# A minibinder for a helical face of an SGNH/GDSL hydrolase

A tryptophan, with its broad indole ring, was the most distinctive residue of the site, which lay across helices and an adjoining loop of an SGNH/GDSL hydrolase family protein from Enterobacterales. Nothing was tested at the bench: all structures and effects on binding came from computation.

Target sequence: MIISLGTNDFVQYGSDEWLKYYSLVFQFIAEIQSENPLATIVWISPPHLKNPEHERYLIHTRHIIKHSAMLLNIHYLDINQPHILGTQWQSVIHNETVRTDDGIHITRKGGVRVIREVVKILNGQD

Starting minibinder, 65 residues: RTIQYFKHKNYDDGITLKVDPENGKAFLKFKNTKKDALISGTYRFDSDDELTFIYDDYEGEFVRE

Folding the sequences together gives this model.
Amino acid sequence: MIISLGTNDFVQYGSDEWLKYYSLVFQFIAEIQSENPLATIVWISPPHLKNPEHERYLIHTRHIIKHSAMLLNIHYLDINQPHILGTQWQSVIHNETVRTDDGIHITRKGGVRVIREVVKILNGQD
Amino acid sequence: RTIQYFKHKNYDDGITLKVDPENGKAFLKFKNTKKDALISGTYRFDSDDELTFIYDDYEGEFVRE
């Protein structure tokens, strides 16, 4: 199962709303595992966004997702790596356009990079 | 000394705290899951029935169940 959620979940760190979001992420994963105990689950990290205000919130969103994935023993794929979408928002990597002009979406070529990494994870489970 | 249970003061479902006074630790538990969150932090009592749970930058008020 592949999850690509959280890109527009902007919660204030250290707040009660942050704690509630953490609980929802954890319960979501646990419910999937309860209904599908043998499923391989991969949560794809929210990509970097061009808007620095949104990016500041997403740092904490990624932390919640990553930590919940670790605690529940599912795969967390960080797509913000140099060989995928880069360690910061950038539109072009190795002469390929990987992000759209809106500073949010991933192009088809960016998507191929992400899917290639997902396939590596799924094949490693076999 | 026994394990004590607290619930979030303002949210009425889904989030409880398991307090182990012998070890000075508190663990978050999310309601209706098969697994504990195992998110651990410290705490301070504000009264006999109220405590503040502390995890990194988060501080939240919990009341005895």
């Amino acid at each position: 199962m592949i999850i690509s959620l959280g890109t527009n979940d902007f919660v204030q760190y250290g707040s009660d709303e942050w704690l509630k979001y953490y609980s929802l992420v954890f319960q979501f994963i646990a419910e999937i595992q309860s209904e599908n105990p043998l499923a391989t689950i991969v949560w794809i990290s929210p990509p970097h966004l061009k808007n620095p205000e949104h990016e500041r919130y997403l740092i904490h969103t990624r932390h919640i997702i990553k930590h919940s994935a670790m605690l529940l023993n599912i795969h967390y794929l960080d797509i913000n790596q140099p060989h995928i979408l880069g360690t910061q928002w950038q539109s072009v990597i190795h002469n390929e356009t990987v992000r759209t002009d809106d500073g949010i979406h991933i192009t088809r070529k960016g998507g191929v990079r992400v899917i290639r990494e997902v396939v590596k994870i799924l094949n490693g489970q076999d | 000394r026994t394990i004590q249970y607290f619930k979030h003061k303002n949210y009425d479902d889904g989030i409880t705290l398991k307090v182990d006074p012998e070890n000075g630790k508190a663990f978050l538990k999310f309601k209706n899951t098969k697994k504990d969150a195992l998110i651990s932090g410290t705490y301070r009592f504000d009264s006999d029935d109220e405590l503040t749970f502390i995890y990194d930058d988060y501080e939240g008020e919990f009341v005895r169940e």

The tryptophan was the target's W18. In the starting model, binder Y58 lay against it and the target's G14, S15, D16 and L19, while binder F30 met the target's Y22, S23 and F26 farther along the helix. Each variant was made from the baseline, the best design up to that point, and compared with it.

## Y55L

Binder Y55, on a strand, rested against the target's W18. Replacing it with leucine left predicted affinity about the same, and the baseline stood. L55 still reached W18, so an aliphatic side chain could apparently stand in for the phenol ring.

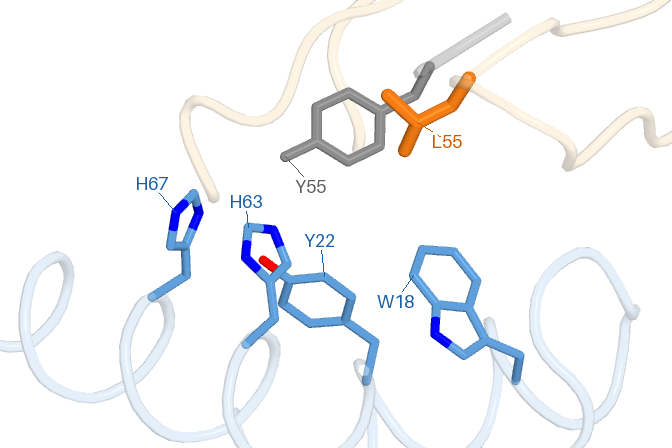
Y55L beside target W18, Y22, H63 and H67, with the old side chain gray, the new one orange and target residues blue. Only one of the repeated predictions is pictured each time, with dashes for its possible hydrogen bonds; only those that persist from model to model count as bonds in the text.

## D36N

D36, in a binder loop, only grazed the target's F26. The asparagine variant drew level in the prediction and was not kept. N36 had no lasting contact with the target, suggesting that neither the charge nor the glancing touch mattered much.

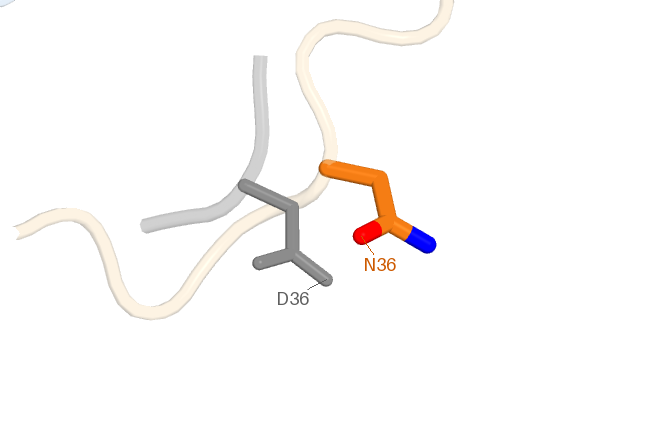
D36N, with no target residue near enough to be drawn.

## D56N

The binder's loop residue D56 formed a hydrogen bond with the target's Y13. Changing it to asparagine made little difference to expected affinity, so aspartate stayed. N56 merely brushed Y13. A polar residue of similar size seemed tolerable here even without that bond.

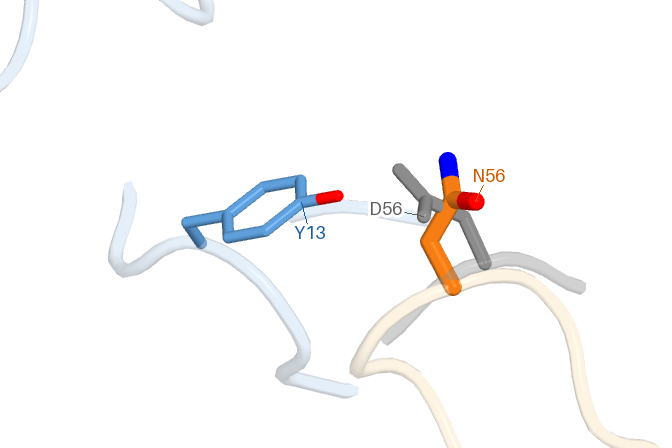
D56N beside target Y13.

## F62L

Binder F62, on the same strand as Y58, made only marginal contact with the target's L19. With leucine there, the variant came out behind in the prediction and was dropped. It could not be placed reliably on the target. So faint a contact hardly explained this, though the ring may have supported the binder's own fold.

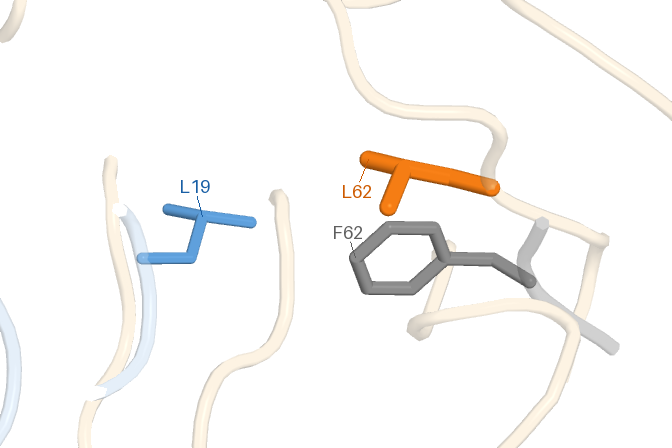
F62L near target L19.

## L28Y

L28 projected from a binder strand onto the target's L19. The change to tyrosine was expected to reduce affinity, and leucine was retained. The variant's binding arrangement was uncertain, leaving no new contacts to interpret. A larger ring with a polar tip may have fitted poorly where two leucines had met.

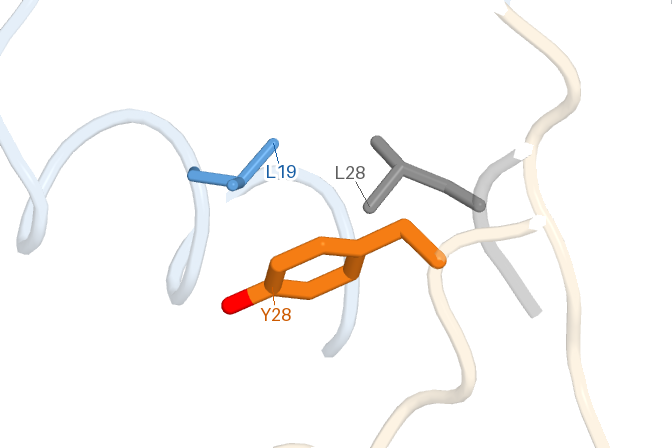
L28Y beside target L19.

## D57A

The binder's loop residue D57 lay against the target's Y13. Trimmed to alanine, it gave a variant that came out ahead in the prediction and became the baseline. A57 kept the contact with Y13. A methyl group plausibly suited the aromatic surface better than a carboxylate, which is costly to shield from water.

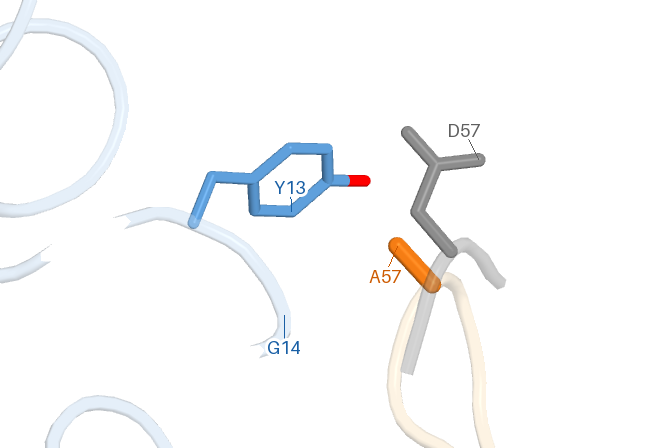
D57A near target Y13 and G14.

## I15R

In the new baseline, I15 on a binder strand sat against the target's K20 and S23. Arginine at this position fell behind in the prediction and was discarded. R15 only skimmed the target's D16, L19 and K20. Binder Y11 also lost a hydrogen bond to target E17, and binder I39 lost touch with target L71. A long, flexible cation probably packed less well than isoleucine, and may have been repelled by K20.

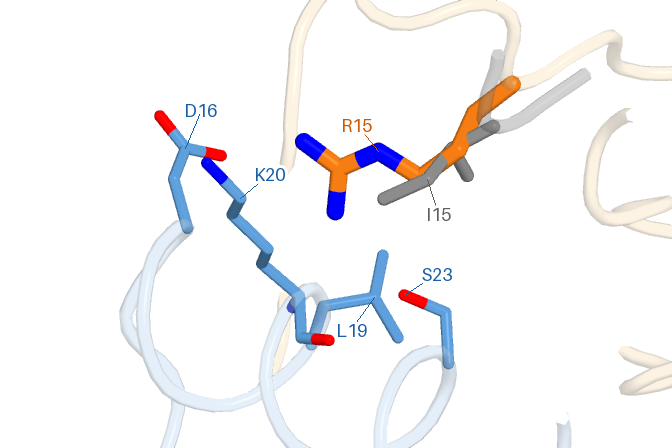
I15R among target D16, L19, K20 and S23.

## K31T

Binder K31, in a loop, scarcely reached the target's Q27. Threonine left expected affinity essentially unchanged and was not adopted. T31 made no consistent target contact. Binder Y11 lost its hydrogen bond to target E17, and binder D56 its packing against target Y13, both without evident cost.

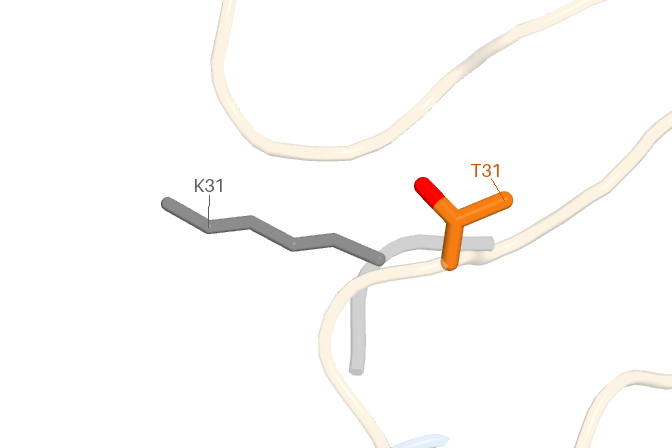
K31T, with the old binder overlaid on the new pose and no target residue near enough to be drawn.

## Y55F

Binder Y55 by then touched both W18 and Y22 of the target. Removing its hydroxyl to give phenylalanine was expected to enhance affinity, and this variant became the baseline. F55 kept both aromatic partners, although binder T33 slipped from target Q27 and binder I39 from target L71. The likely benefit was keeping the ring while shedding a polar group that made no evident hydrogen bond to the target.

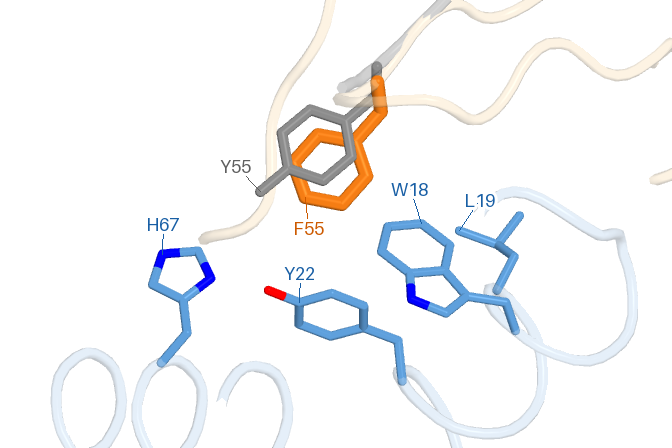
Y55F among target W18, L19, Y22 and H67.

## D46N

D46, on a binder strand, had no regular contact with the target. The prediction put the asparagine variant on a par with the baseline, which remained in place. N46 was likewise out of contact. Binder Y11 traded packing on target K20 for a hydrogen bond to target D16, while binder I15 and I39 reached target L19 and L71, respectively. These distant shifts brought no apparent net benefit.

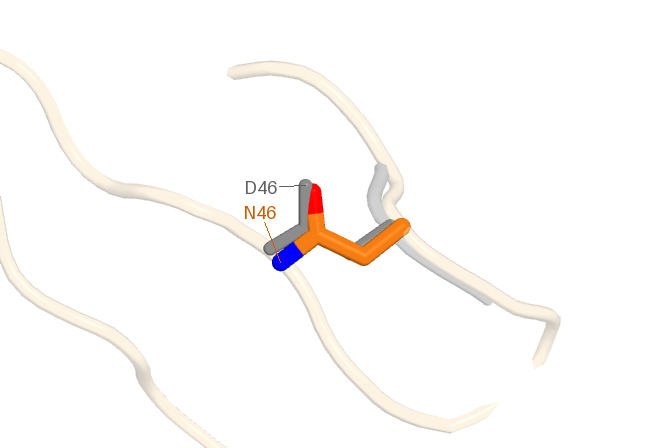
D46N, with no target residue within drawing range.

## D56L

Binder D56 now lay against the target's Y13 and W18, still hydrogen-bonded to Y13. The leucine variant came out far behind in the prediction and was set aside. L56 touched W18 but lost Y13 altogether. Since asparagine had given up the hydrogen bond harmlessly in an earlier baseline, that loss alone was an unlikely explanation. A small polar side chain may have been needed to suit the loop's shape or its exposure to water.

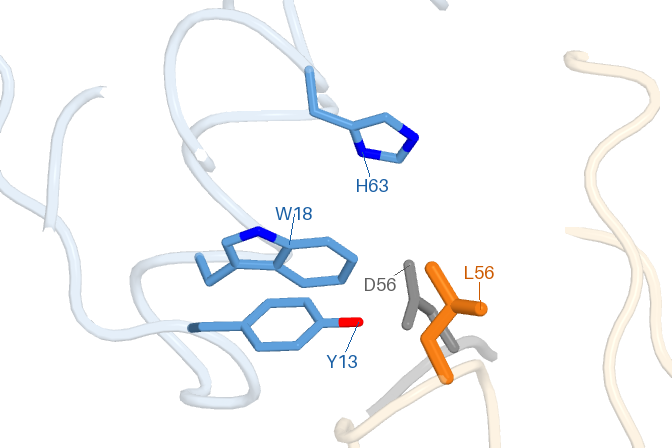
D56L near target Y13, W18 and H63.

## F55L

Binder F55 spanned the target's W18 and Y22. Leucine in its place was expected to reduce affinity, so phenylalanine stayed. L55 held W18 but not Y22. Binder D56 lost its hydrogen bond to target Y13, and binder Y11 its contact with target K20. New contacts from binder I15, A37 and I39 to target L19, F26 and L71, respectively, did not compensate. Leucine had earlier matched tyrosine, perhaps because the hydroxyl's cost offset the ring's greater reach; phenylalanine offered that reach without the cost.

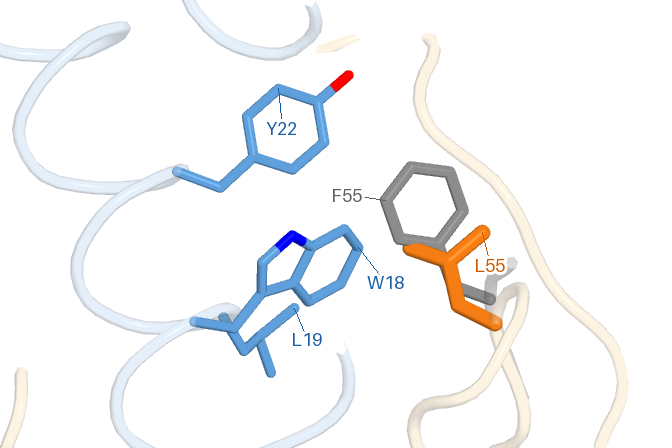
F55L beside target W18, L19 and Y22.

## T33V

In this baseline, the binder's loop residue T33 made only light contact with the target's A30. The valine variant came out ahead in the prediction and took over as the baseline. V33 settled against the target's F26, Q27 and A30, while binder I15 gained target L19 and binder I39 gained target L71. Valine has nearly threonine's shape, with a methyl replacing the hydroxyl, and probably matched this largely nonpolar patch better.

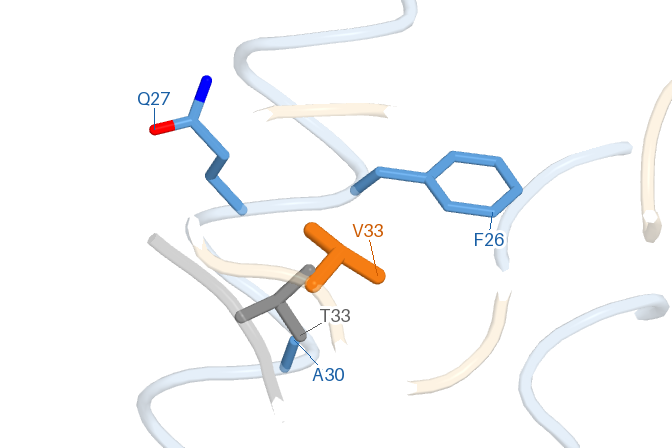
T33V against target F26, Q27 and A30.

## V33I

Binder V33 nestled against the target's F26, Q27 and A30. Lengthening it to isoleucine put the variant behind in the prediction, and valine was kept. I33 retained Q27 and A30, but both it and binder L38 were out of touch with target F26. The extra carbon may have pushed the loop away from that ring, making fit as important as nonpolar character.

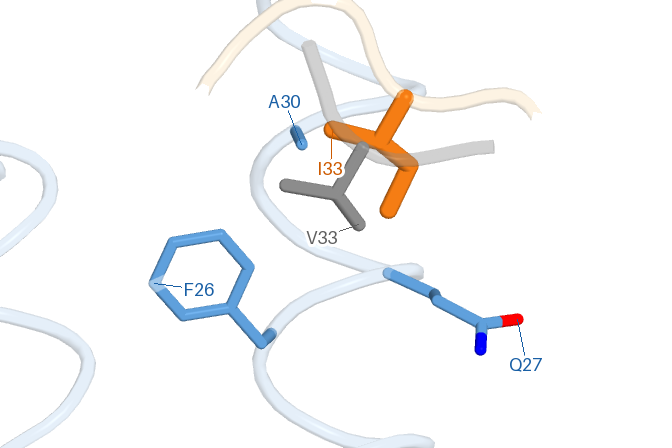
V33I against target F26, Q27 and A30.

## F30L

F30, on a binder strand, covered the target's Y22, S23 and F26. The change to leucine was expected to reduce affinity and was not carried forward. L30 touched F26 and Q27, giving up Y22 and S23. Binder K31 gained a backbone hydrogen bond to target Q27 and binder F53 reached target L19, but binder I15 lost target S23 and binder V33 lost target Q27. The smaller side chain seemed unable to span the same stretch of helix.

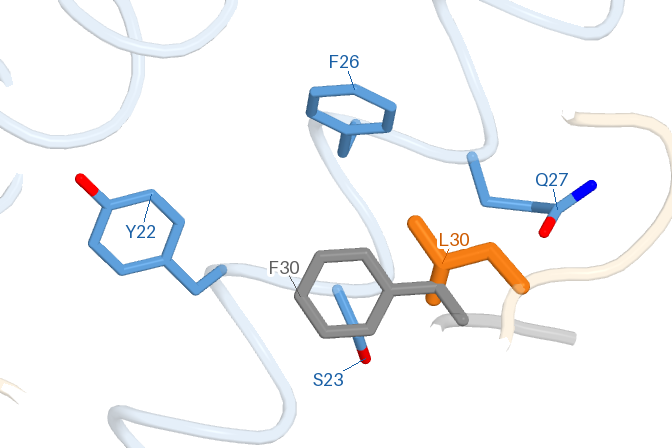
F30L along target Y22, S23, F26 and Q27.

## F27Y

The binder's F27, on the same strand, made no sustained contact with the target. With tyrosine there, the variant came out behind in the prediction, leaving the baseline intact. Y27 did not engage the target either, so interface contacts did not explain the result.

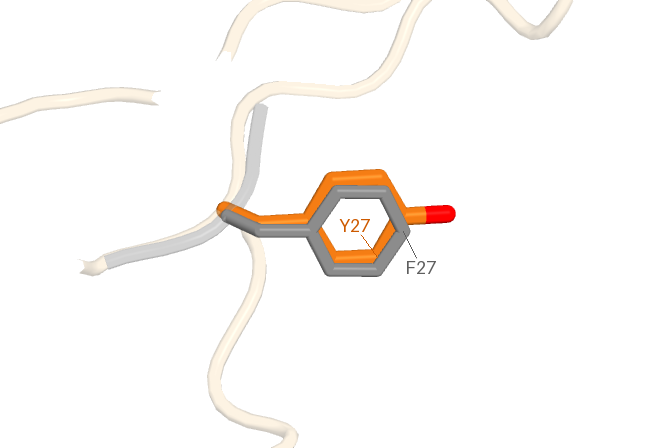
F27Y, with no target residue close enough to be shown.

## The resulting design

The best design combined T33V/Y55F/D57A. It came out far ahead of the starting binder in the prediction, and its interface was modelled with confidence.

Final sequence: RTIQYFKHKNYDDGITLKVDPENGKAFLKFKNVKKDALISGTYRFDSDDELTFIFDAYEGEFVRE

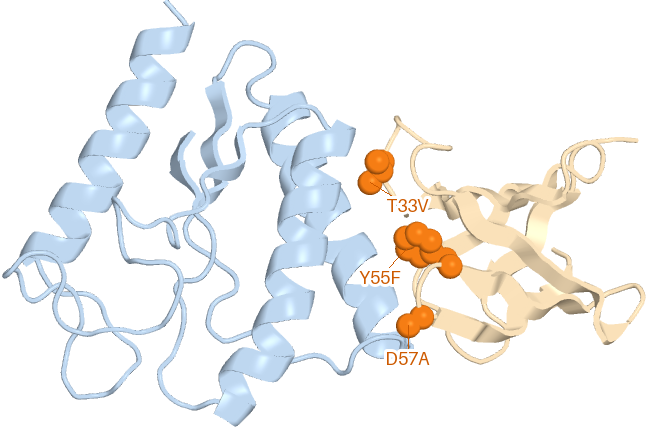
The whole final complex, with the target pale blue, the binder pale orange and the side chains that differ from the start as orange spheres.

## What the predictions favored at this site

The predictions favored closely fitted nonpolar side chains along the target's helix. Binder positions 55 and 30 did best with phenylalanine, the first against target W18 and Y22, the second across target Y22, S23 and F26. Position 33 suited valine against target F26, Q27 and A30, over either threonine or isoleucine. Binder I15 and L28 covered target L19, where neither arginine at 15 nor tyrosine at 28 was favored.

Beside the target's Y13, the preference was for a small polar residue at binder position 56 and alanine at 57. Binder H8, Y11 and Y58 hydrogen-bonded to target D16, with Y58 also covering target G14 through L19 except E17, while binder L38 and I39 met target F26 and L71. These positions were never varied, so their preferences remained untested.

The predictions argued most strongly against leucine at binder position 56, and also against shrinking F30 or F55. The changes tried at 31, 36 and 46 were neutral, but those at F27 and F62 were unfavorable: having little contact with the target did not make a binder residue safe to replace.